# Substitutions in a minibinder against an anti-sigma factor antagonist

The target is an anti-sigma factor antagonist from Dactylosporangium, possibly a single domain of it. Its binding site is mostly helical, with some loops, and mixes nonpolar side chains with charged ones, notably arginines.

Target sequence: MTDGIATGTVGGCVVVTPTGALDVATSPELHSLLHQTLDDGETRLVLDLSQVDFIDSTALRVLVSIHKRLREGGGFAVVCPHARIRRIFDLTALDRVLTLTDTVDEALEALSRPQP

Starting 79-residue minibinder: SLERQRRGIRQLYFVAKRNPPALEAEKERMLAGMPPAEAREFRAYLDHLLAHKEAFREVFDVVHAQLRRENGGEEEENQ

In silico complex, binder last:
Amino acid sequence: MTDGIATGTVGGCVVVTPTGALDVATSPELHSLLHQTLDDGETRLVLDLSQVDFIDSTALRVLVSIHKRLREGGGFAVVCPHARIRRIFDLTALDRVLTLTDTVDEALEALSRPQP
Amino acid sequence: SLERQRRGIRQLYFVAKRNPPALEAEKERMLAGMPPAEAREFRAYLDHLLAHKEAFREVFDVVHAQLRRENGGEEEENQ
């Protein structure tokens, strides 16, 4: 049973919600799930970290790989409401690379905007 | 401060890229220059970021390239 990652579709976006730690042991499954979602033709992805309590560089590498795939013609937003997890993004300056929001609703709004 | 810690992490990225054997020593030197409570907290983040050095480098390759594009390619490149 693959209990750590929930998925669903909301407002034309796939919302992926991992739980617990995102590290070397769990990042491969997240990587496979996210890239398969894009391989299946989805172009708008929300990664909801509200139930994540730890993240390391292997997980950040997954996020930047998704960012790179969706830069041209898609959208990627990361929900990060908890200050301790947000600090990893702040320390790495990924807050200037990724679209970070406090809620899923804000992420959906960010991805619903027309792209010029 | 956050800005000081960001600069520290970027320095560790360049060490990881250009002189990997020196990375652990540079990390320890950086932490030794901090108040003990700050060093303890920052070490926790660094240990997780640097546990997988190749992943750390790949993440910062992206960050560095993005920041260069935003700055017109002038600042921060000469590290």
């Amino acid at each position: 049973m693959t209990d750590g990652i929930a998925t669903g579709t909301v407002g034309g976006c796939v919302v992926v919600t991992p739980t617990g730690a995102l590290d070397v042991a769990t990042s491969p499954e997240l990587h496979s799930l996210l890239h398969q979602t894009l391989d299946d033709g989805e172009t708008r992805l929300v990664l909801d970290l509200s139930q994540v309590d730890f993240i390391d560089s292997t997980a950040l590498r997954v996020l930047v790989s998704i960012h790179k795939r969706l830069r041209e013609g898609g959208g990627f937003a990361v929900v990060c409401p908890h200050a301790r997890i947000r600090r990893i993004f702040d320390l790495t300056a990924l807050d200037r690379v990724l679209t970070l929001t406090d809620t899923v609703d804000e992420a959906l709004e960010a991805l619903s905007r027309p792209q010029p | 401060s956050l800005e000081r810690q960001r600069r520290g992490i970027r320095q560790l990225y360049f060490v990881a890229k250009r002189n990997p054997p020196a990375l652990e020593a540079e990390k320890e030197r950086m932490l030794a220059g901090m108040p003990p409570a700050e060093a303890r907290e920052f070490r926790a983040y660094l240990d997780h970021l640097l546990a997988h050095k190749e992943a750390f480098r790949e993440v910062f390759d992206v960050v560095h390239a993005q920041l260069r594009r935003e700055n017109g390619g002038e600042e921060e490149e000469n590290q």

All structures and outcomes here are computed, and none comes from a binding measurement. Each trial alters the template, meaning the best binder so far, and substitutions are kept only where stated. Residues belong to the binder unless marked as the target's.

## 1. I9W

Q: What does I9W do in helix 1?

A: It is predicted to be damaging. I9 rests against target L91. Tryptophan also reaches target T92, but L49 loses its own contact there, suggesting that the large ring disturbs neighboring packing.

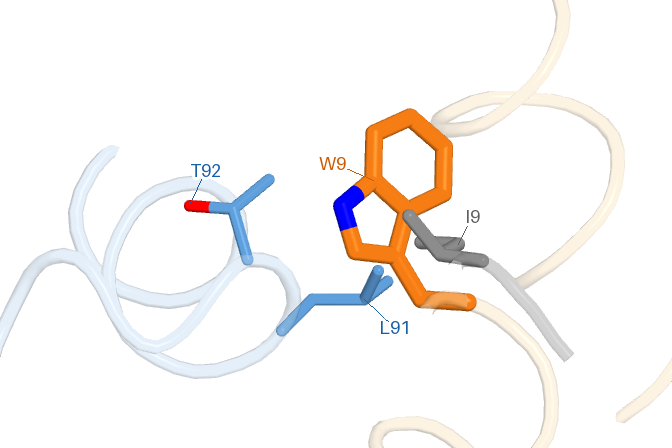
I9W is shown with the old side chain gray, the new one orange, and target L91 and T92 blue. Throughout, dashed lines are the polar contacts of just the one model drawn; the text counts only contacts that most of the models share.

## 2. R69Y

Q: How does R69Y fare in helix 4?

A: It is predicted to be tolerated, without gain. R69 lies near the similarly positive target R71. Tyrosine removes that possible repulsion but finds no lasting contact.

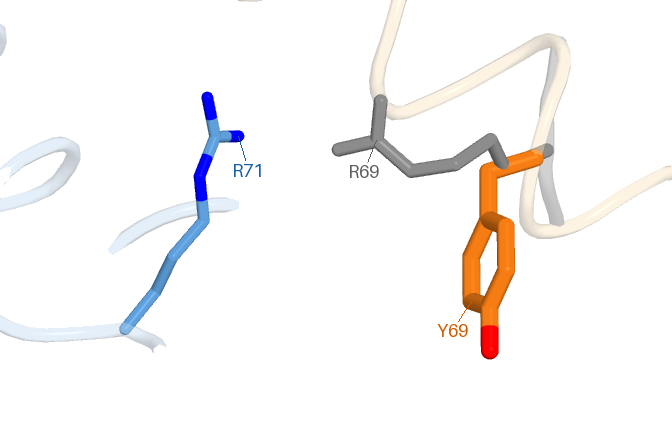
R69Y is shown near target R71.

## 3. L2Y

Q: What follows from L2Y in helix 1?

A: The calculation is indifferent. Leucine touches target D90 and L91, whereas tyrosine touches target R87 and D90, apparently an even trade.

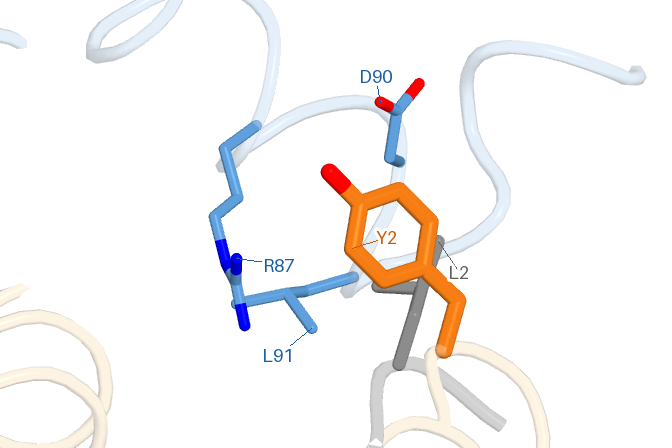
L2Y appears with target R87, D90 and L91.

## 4. R69D

Q: What does reversing a charge with R69D do?

A: The predicted effect is neutral. Aspartate could attract target R71, yet forms no stable contact. Q66 gains hydrogen bonds to target H67 and R71 without improving the result.

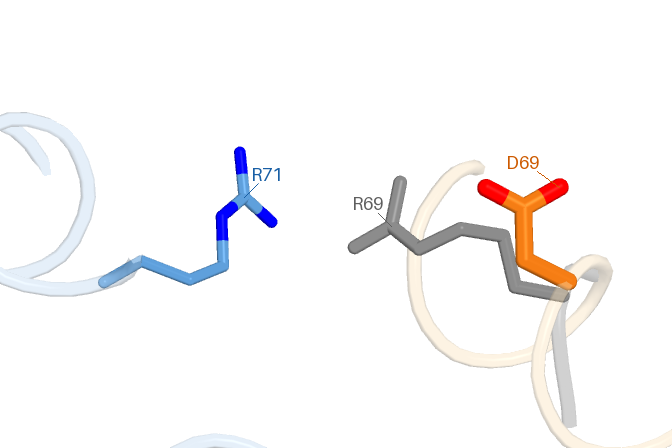
R69D is drawn beside target R71.

## 5. L49H, V63W and R69Y

Q: How do L49H in helix 3 and V63W and R69Y in helix 4 fare together?

A: They are strongly disfavored by the calculation. In the template, L49 meets target S57 and T92, and V63 sits against target A93 and L94. The variant cannot be placed reliably. Since R69Y alone is tolerated, suspicion falls on the other two, which this trial cannot separate.

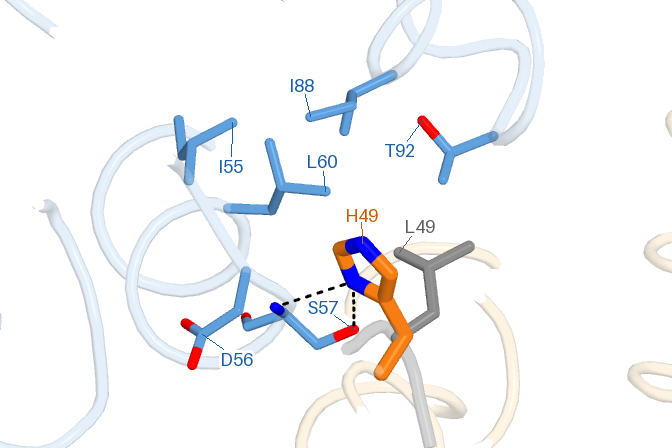
L49H is shown among target S57, I88, T92 and their neighbors.

## 6. Y45F, V63W and E70Y

Q: What happens when Y45F in helix 3 accompanies V63W and E70Y in helix 4?

A: The set is predicted to be severely damaging. Position 45 loses target R87, position 63 loses target L94, and the E70 salt bridge to target R96 gives way to a glancing contact. Any of these losses could contribute.

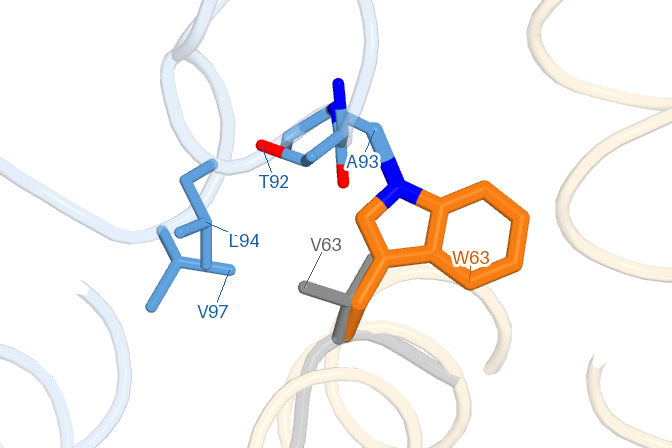
V63W appears with target T92, A93, L94 and V97.

## 7. R69L

Q: What is the effect of the nonpolar substitution R69L?

A: It is predicted to be tolerated, with no advantage. Like tyrosine and aspartate, leucine makes no persistent target contact, so the original charge near target R71 probably costs little.

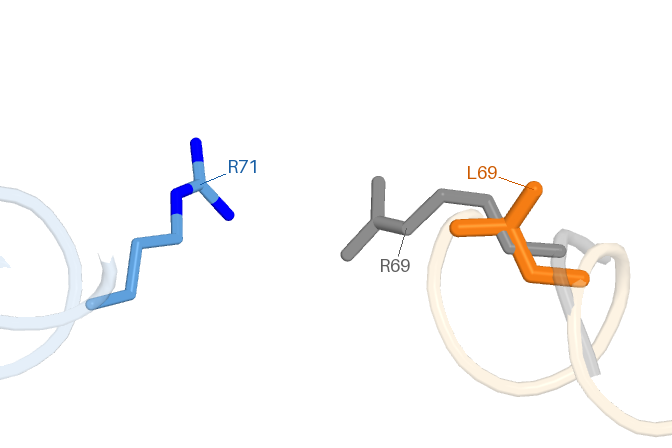
R69L is shown beside target R71.

## 8. Q66N

Q: How does shortening an amide side chain with Q66N affect the design?

A: The prediction hardly moves. From helix 4, asparagine still reaches target V97, although V63 loses contact with target A93.

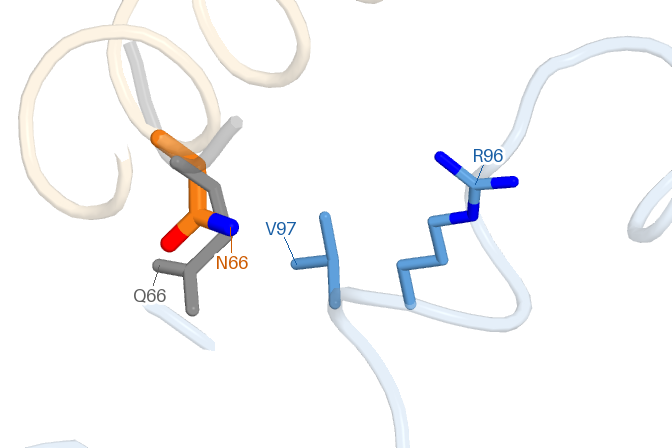
Q66N is drawn with target R96 and V97.

## 9. V63F

Q: What does V63F do by itself?

A: It is predicted to be severely damaging. Valine fits against target A93 and L94, while phenylalanine leaves the binding arrangement uncertain. The space seems too small for an aromatic ring, consistent with both trials containing V63W.

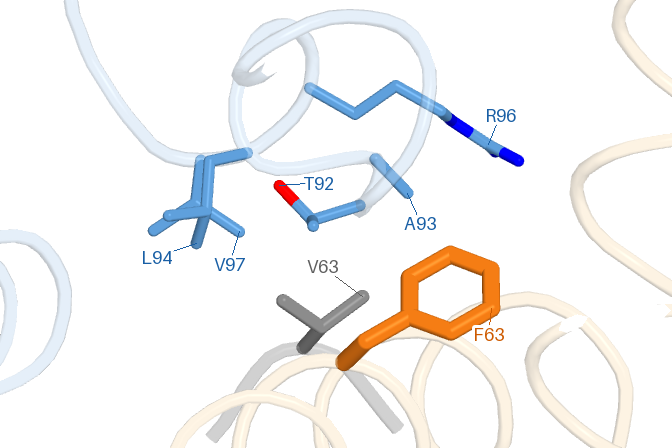
V63F appears among target A93, L94 and nearby residues.

## 10. L49V, V59P and E70Q

Q: How does the combination of L49V, V59P and E70Q fare?

A: It is heavily disfavored by the calculation. No dependable complex emerges to compare with the old contacts, including those of V59 with target L60, R61 and L94. Proline may distort helix 4, L49V shortens a packing side chain, and E70Q removes a salt-bridging charge. None is tested alone.

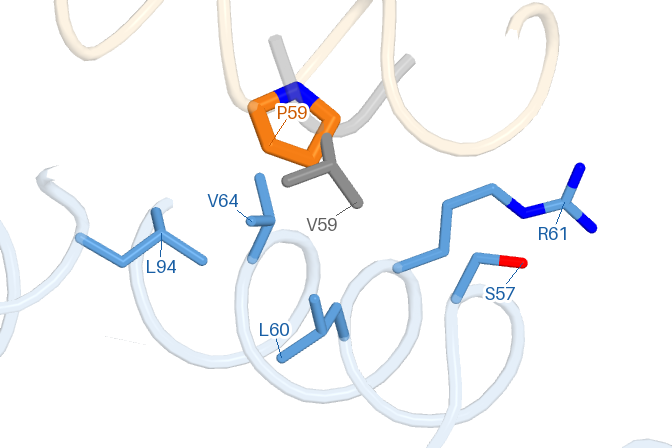
V59P is shown with target S57, L60, R61, V64 and L94.

## 11. V59A

Q: What comes of V59A in helix 4?

A: This substitution is predicted to be highly damaging. The binder's placement becomes uncertain. Because alanine suits helices, the likelier cause is lost nonpolar bulk against target L60, R61 and L94.

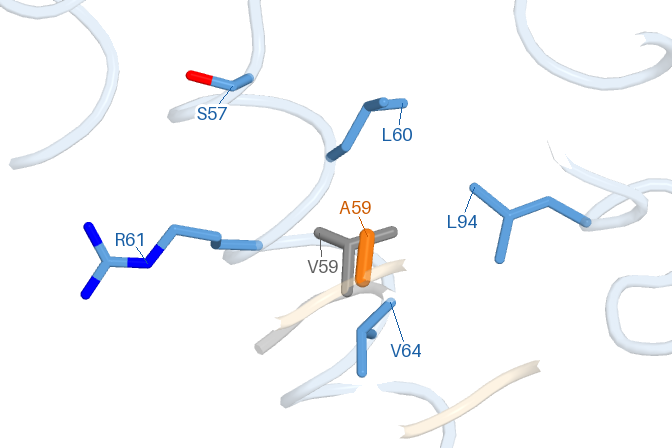
V59A is drawn with target S57, L60, R61, V64 and L94.

## 12. H48I

Q: What does H48I do in helix 3?

A: It is predicted to be advantageous and enters the template. Isoleucine keeps histidine's contact with target F54 and adds target D56. A fully nonpolar side chain may suit the phenyl ring better.

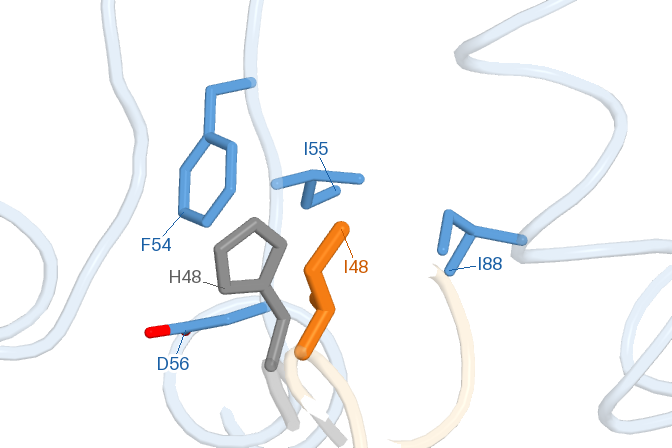
H48I appears with target F54, I55, D56 and I88.

## 13. Q66I

Q: How does Q66I fare on the new template?

A: It is predicted to be tolerated, without benefit. Here glutamine forms a hydrogen bond to target R71. Isoleucine gives that up while staying against target V97, so the bond appears dispensable.

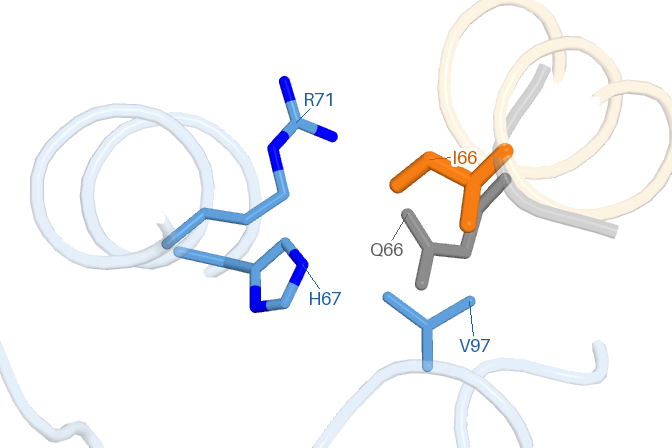
Q66I is shown with target H67, R71 and V97.

## 14. N71L

Q: What follows from N71L in helix 4?

A: The calculation shows no real preference. Asparagine only grazes target R96, and leucine holds no contact, as might be expected at the interface's edge.

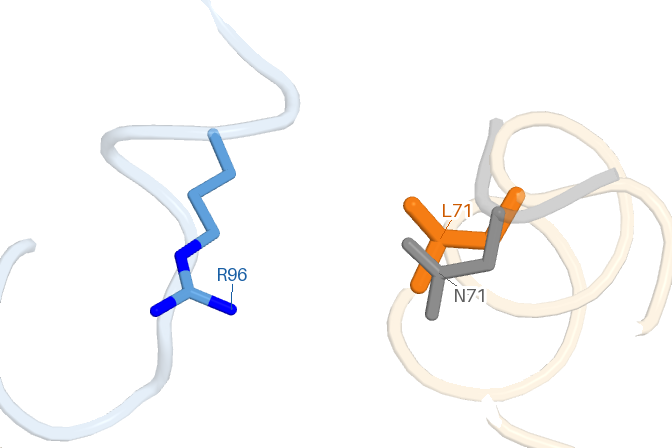
N71L is drawn near target R96.

## 15. F60M

Q: What is the effect of F60M in helix 4?

A: It is favored by the calculation and joins H48I in the template. Both side chains lie against target T92, so the contacts do not explain the gain. Flexible methionine may simply fit more easily.

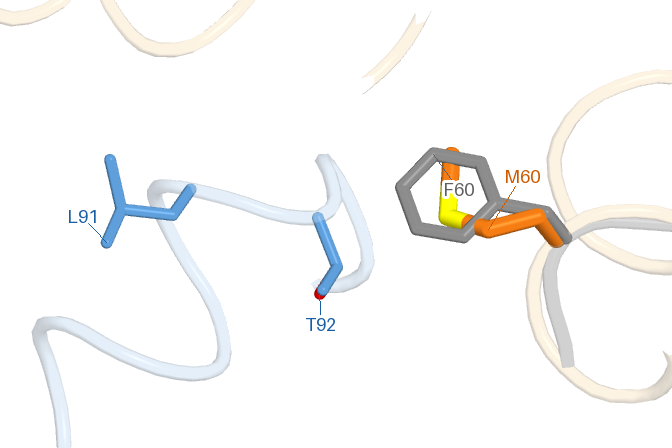
F60M appears beside target L91 and T92.

## 16. M30I

Q: What does M30I do in helix 2?

A: Its predicted effect is neutral. Neither side chain engages the target steadily, and a new contact between F42 and target L91 brings no evident benefit.

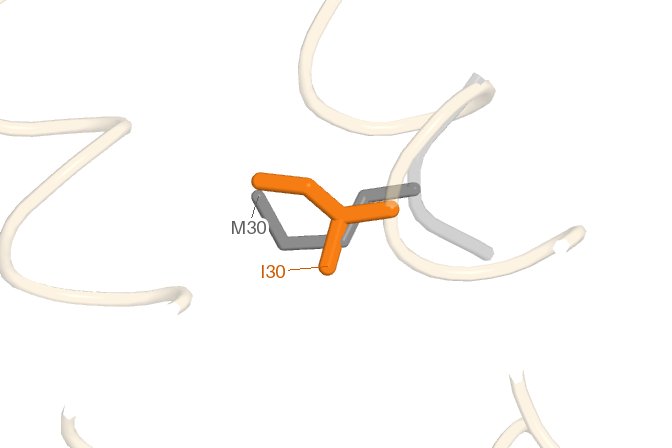
M30I is shown with no target residue close enough to draw.

## 17. Q5F

Q: How does Q5F fare in helix 1?

A: It is predicted to be tolerated, but no better. Phenylalanine retains contact with target L91 and loses the hydrogen bond to target R87. E41 gains a salt bridge to that arginine, perhaps compensating.

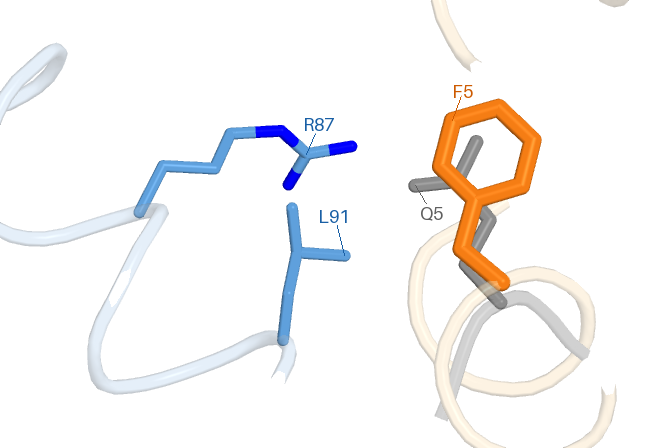
Q5F is drawn with target R87 and L91.

## 18. R10M, M30I and F42L

Q: What happens with R10M, M30I and F42L, in helices 1, 2 and 3 respectively?

A: Together they are predicted to be advantageous, and all enter the template. Before and after, positions 10 and 30 lack stable target contacts and position 42 only brushes target L91. Elsewhere, E41 pairs with target R87, R6 reaches target A93 and nears the like-charged target R96, and V63 loses target V97. The benefit may be indirect, through the binder's own packing, and cannot be assigned to one substitution.

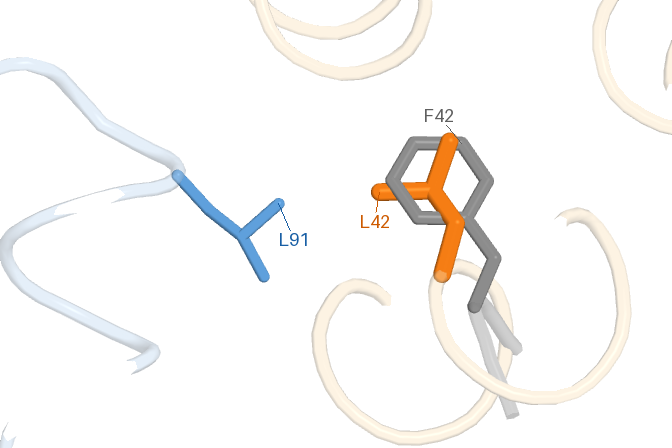
F42L appears near target L91.

## 19. I9V

Q: What comes of I9V in helix 1?

A: It is predicted to be tolerated without gain, so I9 stays. The smaller valine still touches target L91, apparently doing the same job.

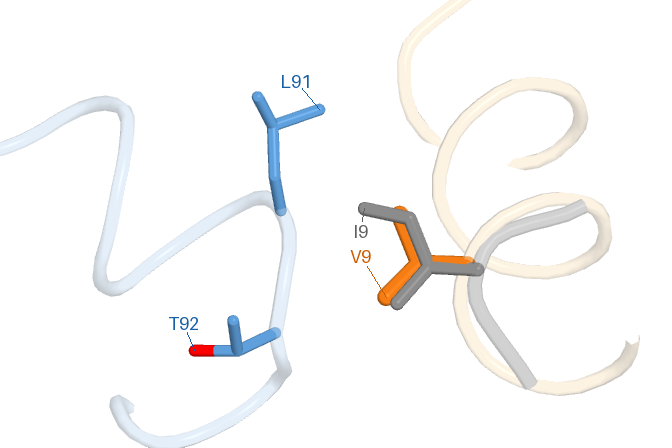
I9V is shown with target L91 and T92.

## The resulting design

The best design comes from trial 18 and carries R10M, M30I, F42L, H48I and F60M. It is strongly favored over the start by the calculation, and its interface is predicted with confidence.

Final sequence: SLERQRRGIMQLYFVAKRNPPALEAEKERILAGMPPAEARELRAYLDILLAHKEAFREVMDVVHAQLRRENGGEEEENQ

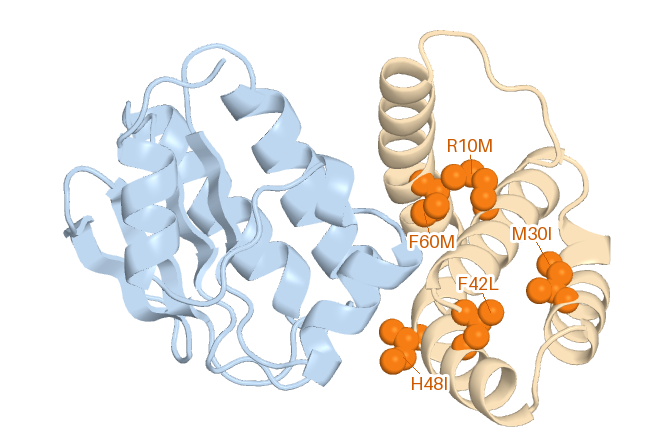
The whole complex shows the target in pale blue, the binder in pale orange, and side chains that differ from the start as orange spheres.

## What this target wants from a binder

The predictions favor compact nonpolar side chains where helix 4 meets target L60, V64, A93 and L94. Valine is the best residue tried at both 59 and 63. They also favor isoleucine at 48, against target F54, and methionine at 60, against target T92.

In the modelled interface, L2, I9, Y45 and L49 cover the patch formed by target I88, L91 and T92. Salt bridges link R6, E41, E58 and E70 to target D95, R87, R61 and R96 respectively, though no trial isolates their value. Positions 2, 5, 66, 69 and 71 accept the alternatives tried singly, without predicted gain.

The predictions argue against shrinking V59, placing an aromatic ring at 63, or enlarging I9 to tryptophan. Proline at 59 and substitutions at 45, 49 and 70 call for caution, but appear only in disfavored combinations, so their individual effects remain unknown.